# An antibody Fv against a Myxococcota antibiotic biosynthesis monooxygenase

The starting design was an Fv modelled against the mostly helical face of an antibiotic biosynthesis monooxygenase from Myxococcota, with CDR-H3 at the centre of the interface.

Target: MNEEIVWTLDGDIREGKQDELRALLSRASESVESEEAGTLGWEMFLSEDGTKLHALERYADSKAALAHLGGFAKIAKDFMAMVEVTGFAVYGAASEELRAAIADWQPRYHAPFGGFRR

Starting design: VH: EVQLVESGAEVKKPGASVKVSCKASGYNFTVGTLHWVRQAPGQRLEWMGWILPKYGKAKYSQKFQDRVTITRDTSASTAYMELSSLRSEDTAIYYCARLGSLLASYRPGIPDEYLGYWGQGTLVTVSS VL: QSALTQPASVSGSPGQSITISCTGTSSDVRYLNFLSWFQQHPGKAPKLMLYDVSNRPSGVSSRFSGSKSGNTASLTISGLQAEDEADYYCSSFDSNGELVFGGGTKLTVL

A model of the two together, with the target as the first chain:
Amino acid sequence: MNEEIVWTLDGDIREGKQDELRALLSRASESVESEEAGTLGWEMFLSEDGTKLHALERYADSKAALAHLGGFAKIAKDFMAMVEVTGFAVYGAASEELRAAIADWQPRYHAPFGGFRR
Amino acid sequence: EVQLVESGAEVKKPGASVKVSCKASGYNFTVGTLHWVRQAPGQRLEWMGWILPKYGKAKYSQKFQDRVTITRDTSASTAYMELSSLRSEDTAIYYCARLGSLLASYRPGIPDEYLGYWGQGTLVTVSS
Amino acid sequence: QSALTQPASVSGSPGQSITISCTGTSSDVRYLNFLSWFQQHPGKAPKLMLYDVSNRPSGVSSRFSGSKSGNTASLTISGLQAEDEADYYCSSFDSNGELVFGGGTKLTVL
Repeated sequence: MNEEIVWTLDGDIREGKQDELRALLSRASESVESEEAGTLGWEMFLSEDGTKLHALERYADSKAALAHLGGFAKIAKDFMAMVEVTGFAVYGAASEELRAAIADWQPRYHAPFGGFRR
Repeated sequence: EVQLVESGAEVKKPGASVKVSCKASGYNFTVGTLHWVRQAPGQRLEWMGWILPKYGKAKYSQKFQDRVTITRDTSASTAYMELSSLRSEDTAIYYCARLGSLLASYRPGIPDEYLGYWGQGTLVTVSS
Repeated sequence: QSALTQPASVSGSPGQSITISCTGTSSDVRYLNFLSWFQQHPGKAPKLMLYDVSNRPSGVSSRFSGSKSGNTASLTISGLQAEDEADYYCSSFDSNGELVFGGGTKLTVL
């Protein structure tokens, strides 16, 4: 049974903020890895020209995703000061509770259709 | 200018049902969640449930789940709360509210001023 | 968190600062990061004063500020004025996606 939730977040890094963002995300990554057993992957990627952030995040289930949002809230203000979010996509059978929790972000939802993950 | 306009006050007898409407304007009704919260005289705010207007899916407080139904009509930008098997302790002001979701500090396409709006409240009086 | 505990009342004199606490119980402290504060005058609908612990909507006085430490969020009102006399509620989502309100705090300005 595949309960995993994957989401991607895309954003434009505000001018002059790349190094500060790297430091913020490095600290956040350490917290997430040590505190969130249900966060199975939390990966931040930079466009080749260094101007865009692409996040790929994997959660064991909808509750794990909700728990991550609780932790992320601590840095959310600083993150948004450095990044203008331009896209948010969710993959998996997100629960009604998760959908309500992120509804204002207007995520694009994608239900399971095929394939596998190791 | 976000507005939530509720239907008028109601007087009901015990055992009846009441259906309160909440018409939204000034924002995209299908974005976010809409909550129903009641307040009995002199009492604290009490959450009853929320609806995701885009999907028509609702979640109810355990206290009310056997008696409350929350619905919406997206073409009318209107949500409804129906409470059945009314008792005298159901006398209260019933509010609809557009409250912030998680990470309400930032949301693409939704200004901060569109959050935290409440309807004017609907007094429901249950008496014999 | 399954409950939010507030003091029943607080009081202060005009010009002072006061703090109202909101303490979560039996729940993951991370959900308190989504905590909001509402002000309610008698006979009126609640008004949002703060969201996500410390963010102030436009039109709310900078005399209102918020913070959180561990399992406790705080609303601080500086330069207390007579019009601040009201009931104050905290609220947050819990881990089950339900909205939780604190019991409310009556602020009296003496």

Numbering is sequential along each chain. All structures and effects here were computed, by comparing predicted interfaces, rather than measured.

CDR-H3 reached between two helical stretches of the target, touching L69, F72 and A73 on one side and A101, D104 and W105 on the other. CDR-H2 covered target E96 to A100, while the VL loops lay along target K63 to A73.

## CDR-L1 and the far end of CDR-H3

The model suggested that VH P111T/VL N33Q left affinity higher than before. VH 111 had no steady contact with either side chain. VL Q33 still rested on target A73 but lost the asparagine's hydrogen bond to the G70 backbone. VH I110 came off target D104, VL F34 came off G70, and VL E98 moved near the like-charged target E97. These contacts did not explain the gain, but both replacements were carried forward.

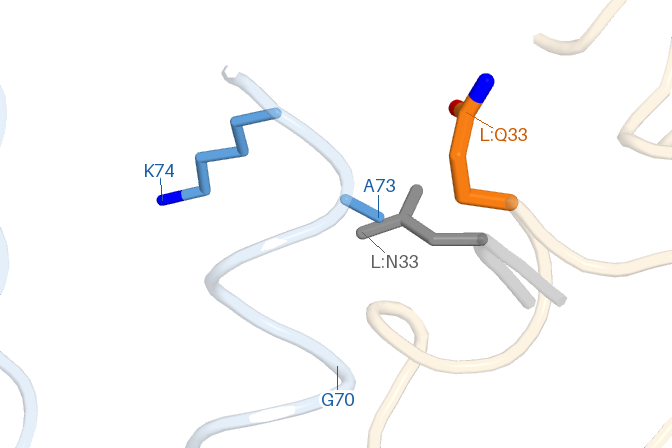
VL N33Q beside target G70, A73 and K74, with the old side chain gray, the new one orange and target residues blue. Each close-up shows one of several predicted models, with close polar atoms joined by dashes; the discussion ignores those that don't recur across predictions.

In the computational screen, VH Y106R was predicted to weaken binding sharply. The tyrosine in CDR-H3 had lain across target A76, K77 and M80, and with arginine the model could not place the Fv reliably. Putting a positive charge beside K77, on an otherwise nonpolar patch, was a plausible cause.

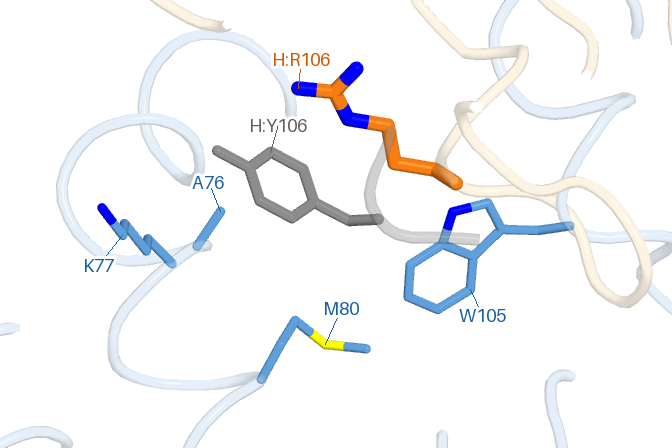
VH Y106R laid onto the earlier pose, near target A76, K77, M80 and W105.

VH Y55F/L102S/P108N with VL R30K meant a large predicted loss and no dependable binding mode. Previously, VH L102 had packed against target L69 and A101, VH P108 against V85 and W105, and VH Y55 had grazed R99 and Y109. VL R30 had paired with target E36 and rested on G70 and G71. Making two nonpolar contact residues polar could have been costly, though no replacement could be singled out.

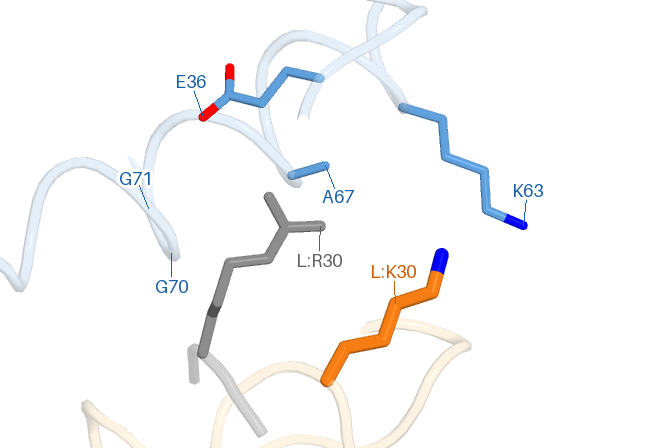
VL R30K laid onto the earlier pose, with target E36, K63, A67, G70 and G71.

## CDR-L3 and the region around target D104

Against the best design so far, VH G109N/VL G97V likely won on binding. VL G97 in CDR-L3 had only brushed target L66, whereas valine reached L66, E97 and A101, bridging the two helical stretches. VL E98 also moved away from target E97, although VH L103 lost its packing on W105. VH 109 made no steady contact before or after, so filling the gap at VL 97 was the likelier explanation, if unproven. Both were kept.

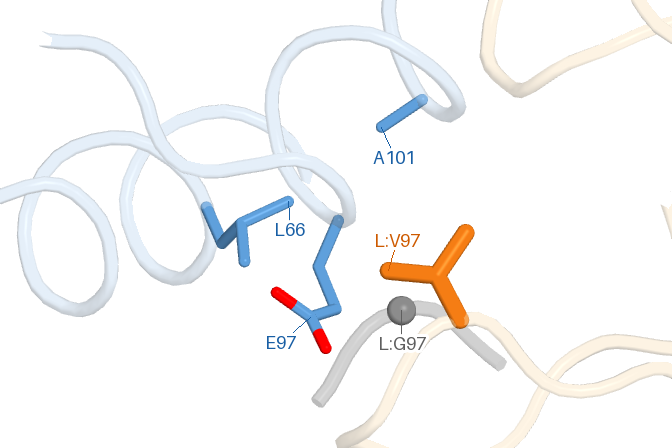
VL G97V among target L66, E97 and A101.

According to the structural model, VH L99T/A104H greatly decreased binding, leaving the Fv without a convincing placement. Both CDR-H3 residues had faced target D104, L99 lightly and A104 packed against it. Histidine may have been too bulky there, or threonine may have altered the loop.

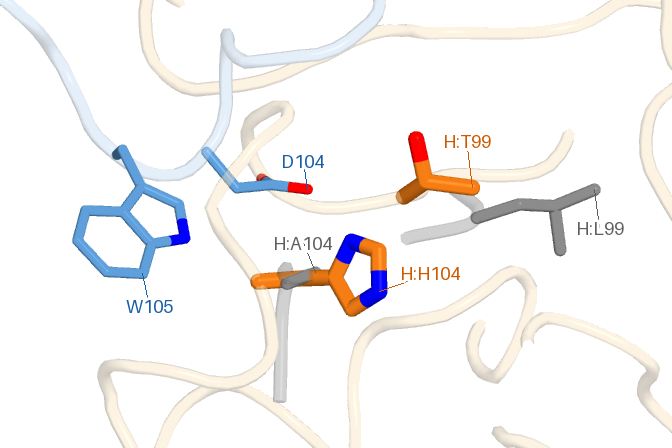
VH L99T/A104H laid onto the earlier pose, beside target D104 and W105.

The sequence containing VH R98G/VL Y31R was expected to bind far more loosely, and its pose was uncertain. Glycine removed the salt bridge from VH R98, at the base of CDR-H3, to target D104. Arginine displaced a VL tyrosine that had hydrogen-bonded to the target's L66 backbone and covered G70. Either loss could have mattered.

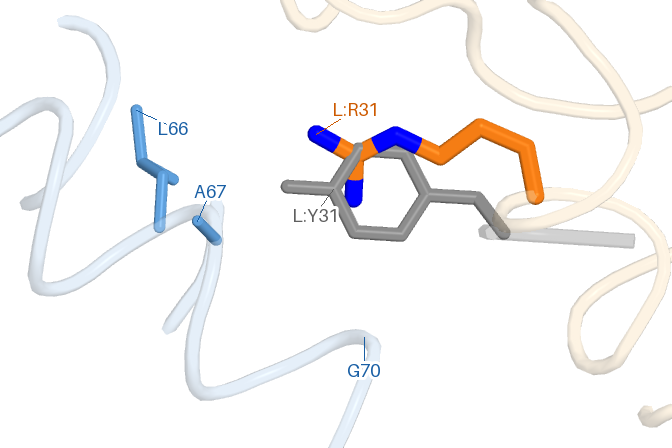
VL Y31R laid onto the earlier pose, near target L66, A67 and G70.

Modelling put the affinity of VH S101K/A104Y with VL R30S/Q33G far lower than before, with no trustworthy complex. VH S101 had nestled against target A101, hydrogen-bonding to the backbones of A101 and D104 and to the D104 side chain. Lysine could pair with an aspartate in principle, but probably could not fit this close network. The variant also enlarged VH A104 beside target D104 and shortened VL R30 and Q33, which had touched A67 and A73, so the cause stayed open.

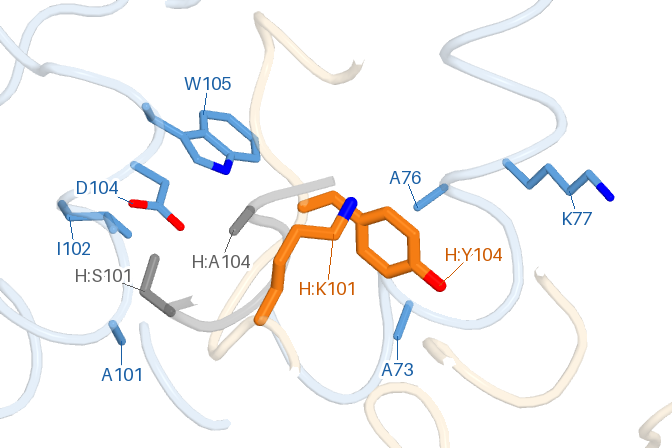
VH S101K/A104Y with target A73, A76, K77, A101, I102, D104 and W105.

## CDR-H2 and the middle of CDR-H3

VH Y55R/L103K was predicted to weaken binding. In CDR-H2, VH R55 gained a salt bridge to target E96 but also sat near the positive R99. VH L103 had packed on target L69 and F72, with a backbone hydrogen bond to W105, while lysine merely grazed W105. VH Y106, R107 and P108 each lost a contact too. The new ion pair and some extra CDR-L1 packing apparently could not offset the loosening of CDR-H3.

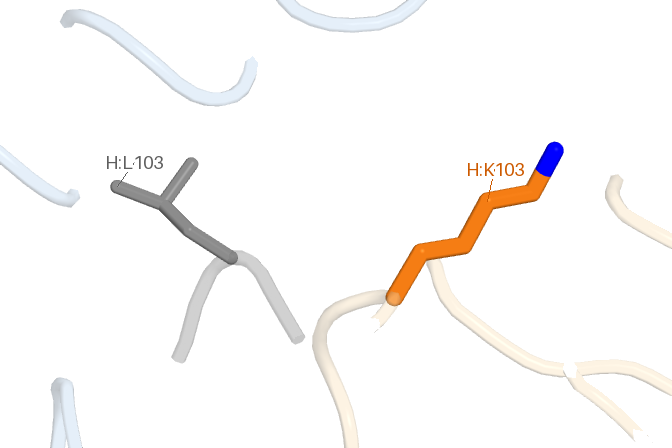
VH L103K, with the old binder laid onto the new pose and no target residue close enough to draw.

For complex formation, VH Y55V/S101R brought a large computed loss, and no reliable pose emerged. VH Y55 had made only glancing contact with target R99 and Y109. Suspicion therefore fell more on VH 101, where another long, positive side chain replaced the serine bonded to target A101 and D104.

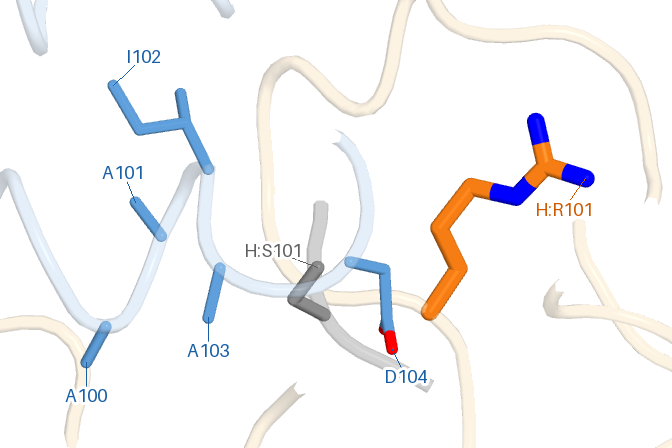
VH S101R laid onto the earlier pose, against target A100 through D104.

Compared with the best design so far, VH Y106S/R107K likely lost on binding. Serine only skimmed target A76, M80 and W105, giving up the tyrosine's broad packing. VH K107 stayed on W105 and traded packing against D104 for a hydrogen bond to its backbone, while VH L102 slipped off target L69. Reduced nonpolar contact was a reasonable explanation.

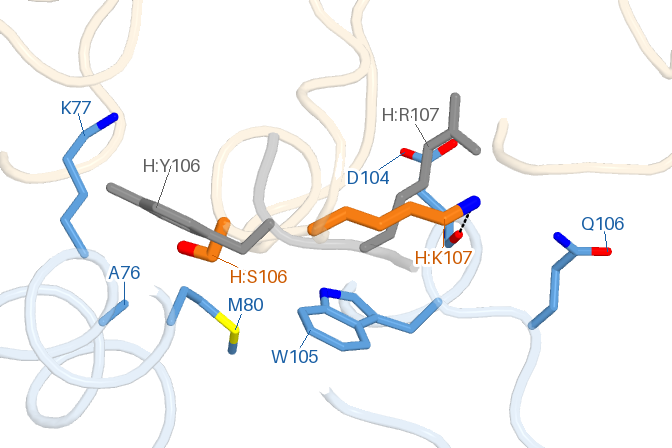
VH Y106S/R107K near target A76, K77, M80, D104, W105 and Q106.

In the structural model, VH L52F/S101Y with VL F34I/V97F decreased binding severely, and the Fv found no clear position. Three replacements put rings into occupied spots: VH 52 against target R99 and A100, VH 101 against A101 and D104, and VL 97 between L66, E97 and A101. The fourth removed the VL F34 ring from target A73. Crowding was plausible but could not be pinned on one site.

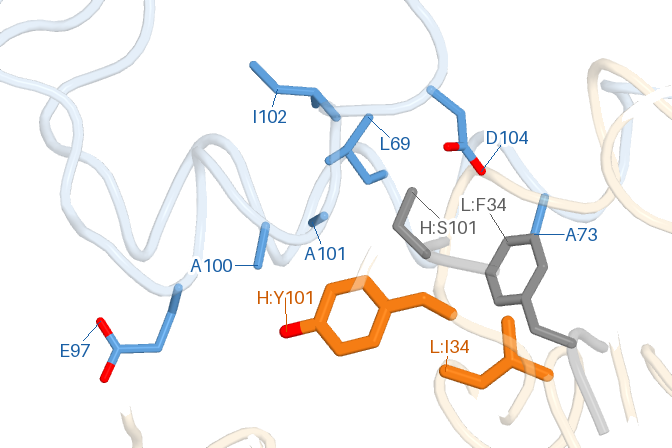
VH S101Y/VL F34I with target L69, A73, E97, A100, A101, I102 and D104.

The sequence containing VH Y106M/R107P/P108R and VL S95Y was predicted to bind about as tightly as the best design so far. VH M106 left target A76, K77 and M80 for F88 and W105. VH P107 lost the arginine's contacts, VH R108 only grazed V85 and T86, and VL Y95 brushed K63. Elsewhere, VH S101, VH L103 and VL F34 gained packing while VH L102 and A104 lost some. This end of the loop seemed able to adopt another arrangement, but the variant was not kept.

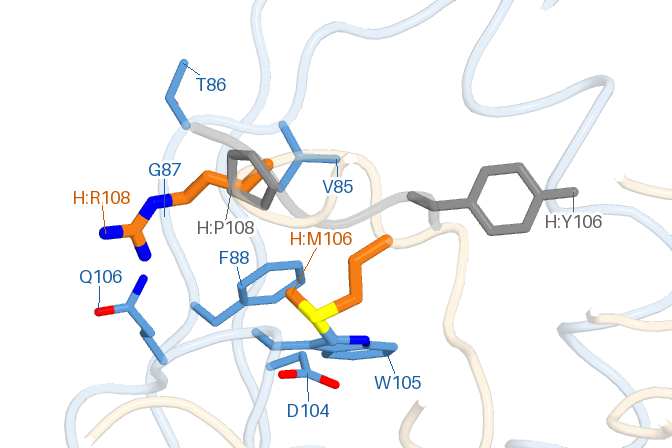
VH Y106M/P108R near target V85 through F88 and D104 through Q106.

## The CDR-H3 tip and the lysines at the rim

The model suggested that VH L102K left affinity far lower than before. The backbone hydrogen bond to target A101 survived, but the side-chain packing on L69 and A101 disappeared. VL Y31 also lost its bond to target L66, and VL V97 came off A101, while VH W50 gained contact with E97. As a lone replacement, this was good evidence that the site disfavored lysine, presumably because its nonpolar walls offered the charge no partner.

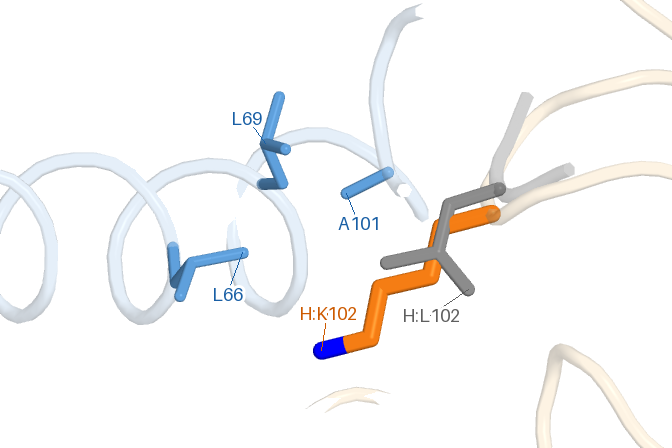
VH L102K beside target L66, L69 and A101.

The screen predicted much weaker binding for VH L52D/L102N. The Fv shifted, with VH D52 leaving target R99 and A100 to hydrogen-bond with Q106. VH N102 lost both the leucine's packing and the backbone bond, only skimming A100 and D104, and VH V31, T33 and W50 each lost a contact. Polar side chains seemed unable to hold the register that the two leucines had.

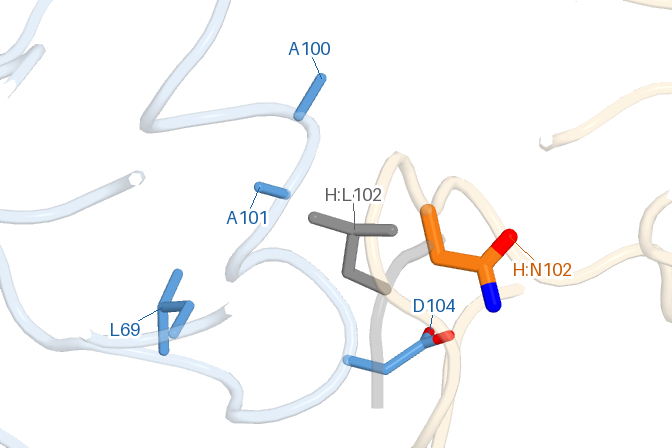
VH L102N with target L69, A100, A101 and D104.

VH S105G gave a predicted gain in complex formation and was carried forward. Neither residue made steady contact with the target, and the only new contact was VH S101 packing on target D104. Glycine allows backbone angles that are difficult for serine, so it may have let CDR-H3 settle more comfortably.

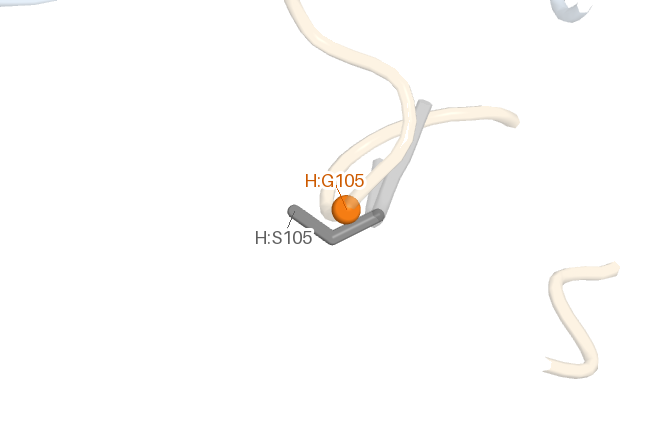
VH S105G, with no target residue close enough to draw.

Against the best design so far, VH T33V/L102F with VL Q33D/N96D likely came out ahead. VH F102 preserved the packing on target L69 and A101 and the backbone bond, and VH V33 stayed on A100. VL D33 kept contact with target A73 and added a salt bridge to K74, while VL D96 turned a hydrogen bond with K63 into a salt bridge. These ion pairs may have outweighed framework VL K68 approaching target K74 and VH S101 losing its packing on D104. All four were kept, their separate contributions unknown.

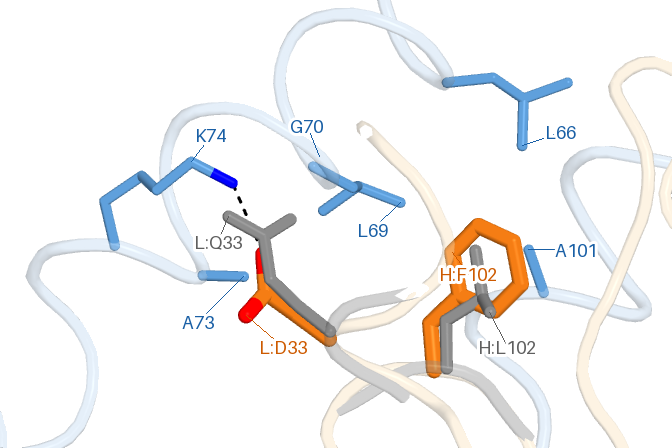
VH L102F/VL Q33D with target L66, L69, G70, A73, K74 and A101.

According to the model, VH I110L/VL S54D left binding essentially unaffected. VH 110 had no steady contact either way. In CDR-L2, VL D54 formed a salt bridge with target K77, but VL D33 lost its bridge to K74, and VL K68 moved away from that lysine. One ion pair had apparently been traded for another, and the variant was not kept.

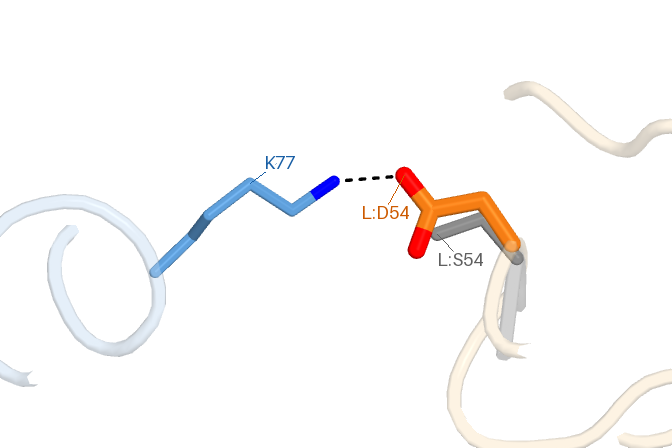
VL S54D beside target K77.

## The whole interface

The best design overall carried VH T33V/L102F/S105G/G109N/P111T and VL N33D/N96D/G97V. It had a confidently modelled interface and was predicted to bind far better than the start.

Final design: VH: EVQLVESGAEVKKPGASVKVSCKASGYNFTVGVLHWVRQAPGQRLEWMGWILPKYGKAKYSQKFQDRVTITRDTSASTAYMELSSLRSEDTAIYYCARLGSFLAGYRPNITDEYLGYWGQGTLVTVSS VL: QSALTQPASVSGSPGQSITISCTGTSSDVRYLDFLSWFQQHPGKAPKLMLYDVSNRPSGVSSRFSGSKSGNTASLTISGLQAEDEADYYCSSFDSDVELVFGGGTKLTVL

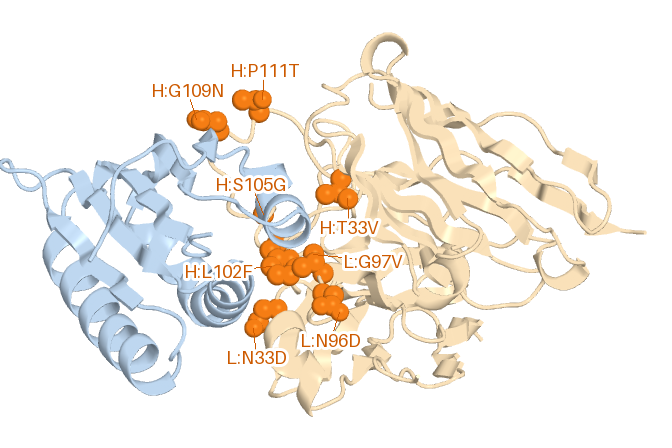
The final complex, with the target pale blue, the binder pale orange and side chains that differ from the start as orange spheres.

The predictions favored a nonpolar centre: leucine or phenylalanine at VH 102 against target L69 and A101, leucine at VH 103 by F72 and W105, and valine at VL 97 between the helices. VH L52 and V33 covered target A100. Tyrosine suited VH 106 on A76, K77 and M80, though methionine was tolerated alongside neighboring changes.

Around target D104, the favored designs kept VH R98 for its salt bridge, VH S101 for its hydrogen bonds and a small VH A104, with glycine next door at VH 105. At the rim they matched charges, with VL D33 facing target K74, VL D96 facing K63 and VH K59 facing E97.

The clearest things to avoid, by these predictions, were lysine at VH 102 and arginine at VH 106. Polar residues at VH 52, 102 or 103 and bulky ones at VH 101 or 104 also appeared only in losing variants, though that evidence came from combined replacements. New salt bridges brought no predicted gain when they came at the cost of central packing or an existing ion pair.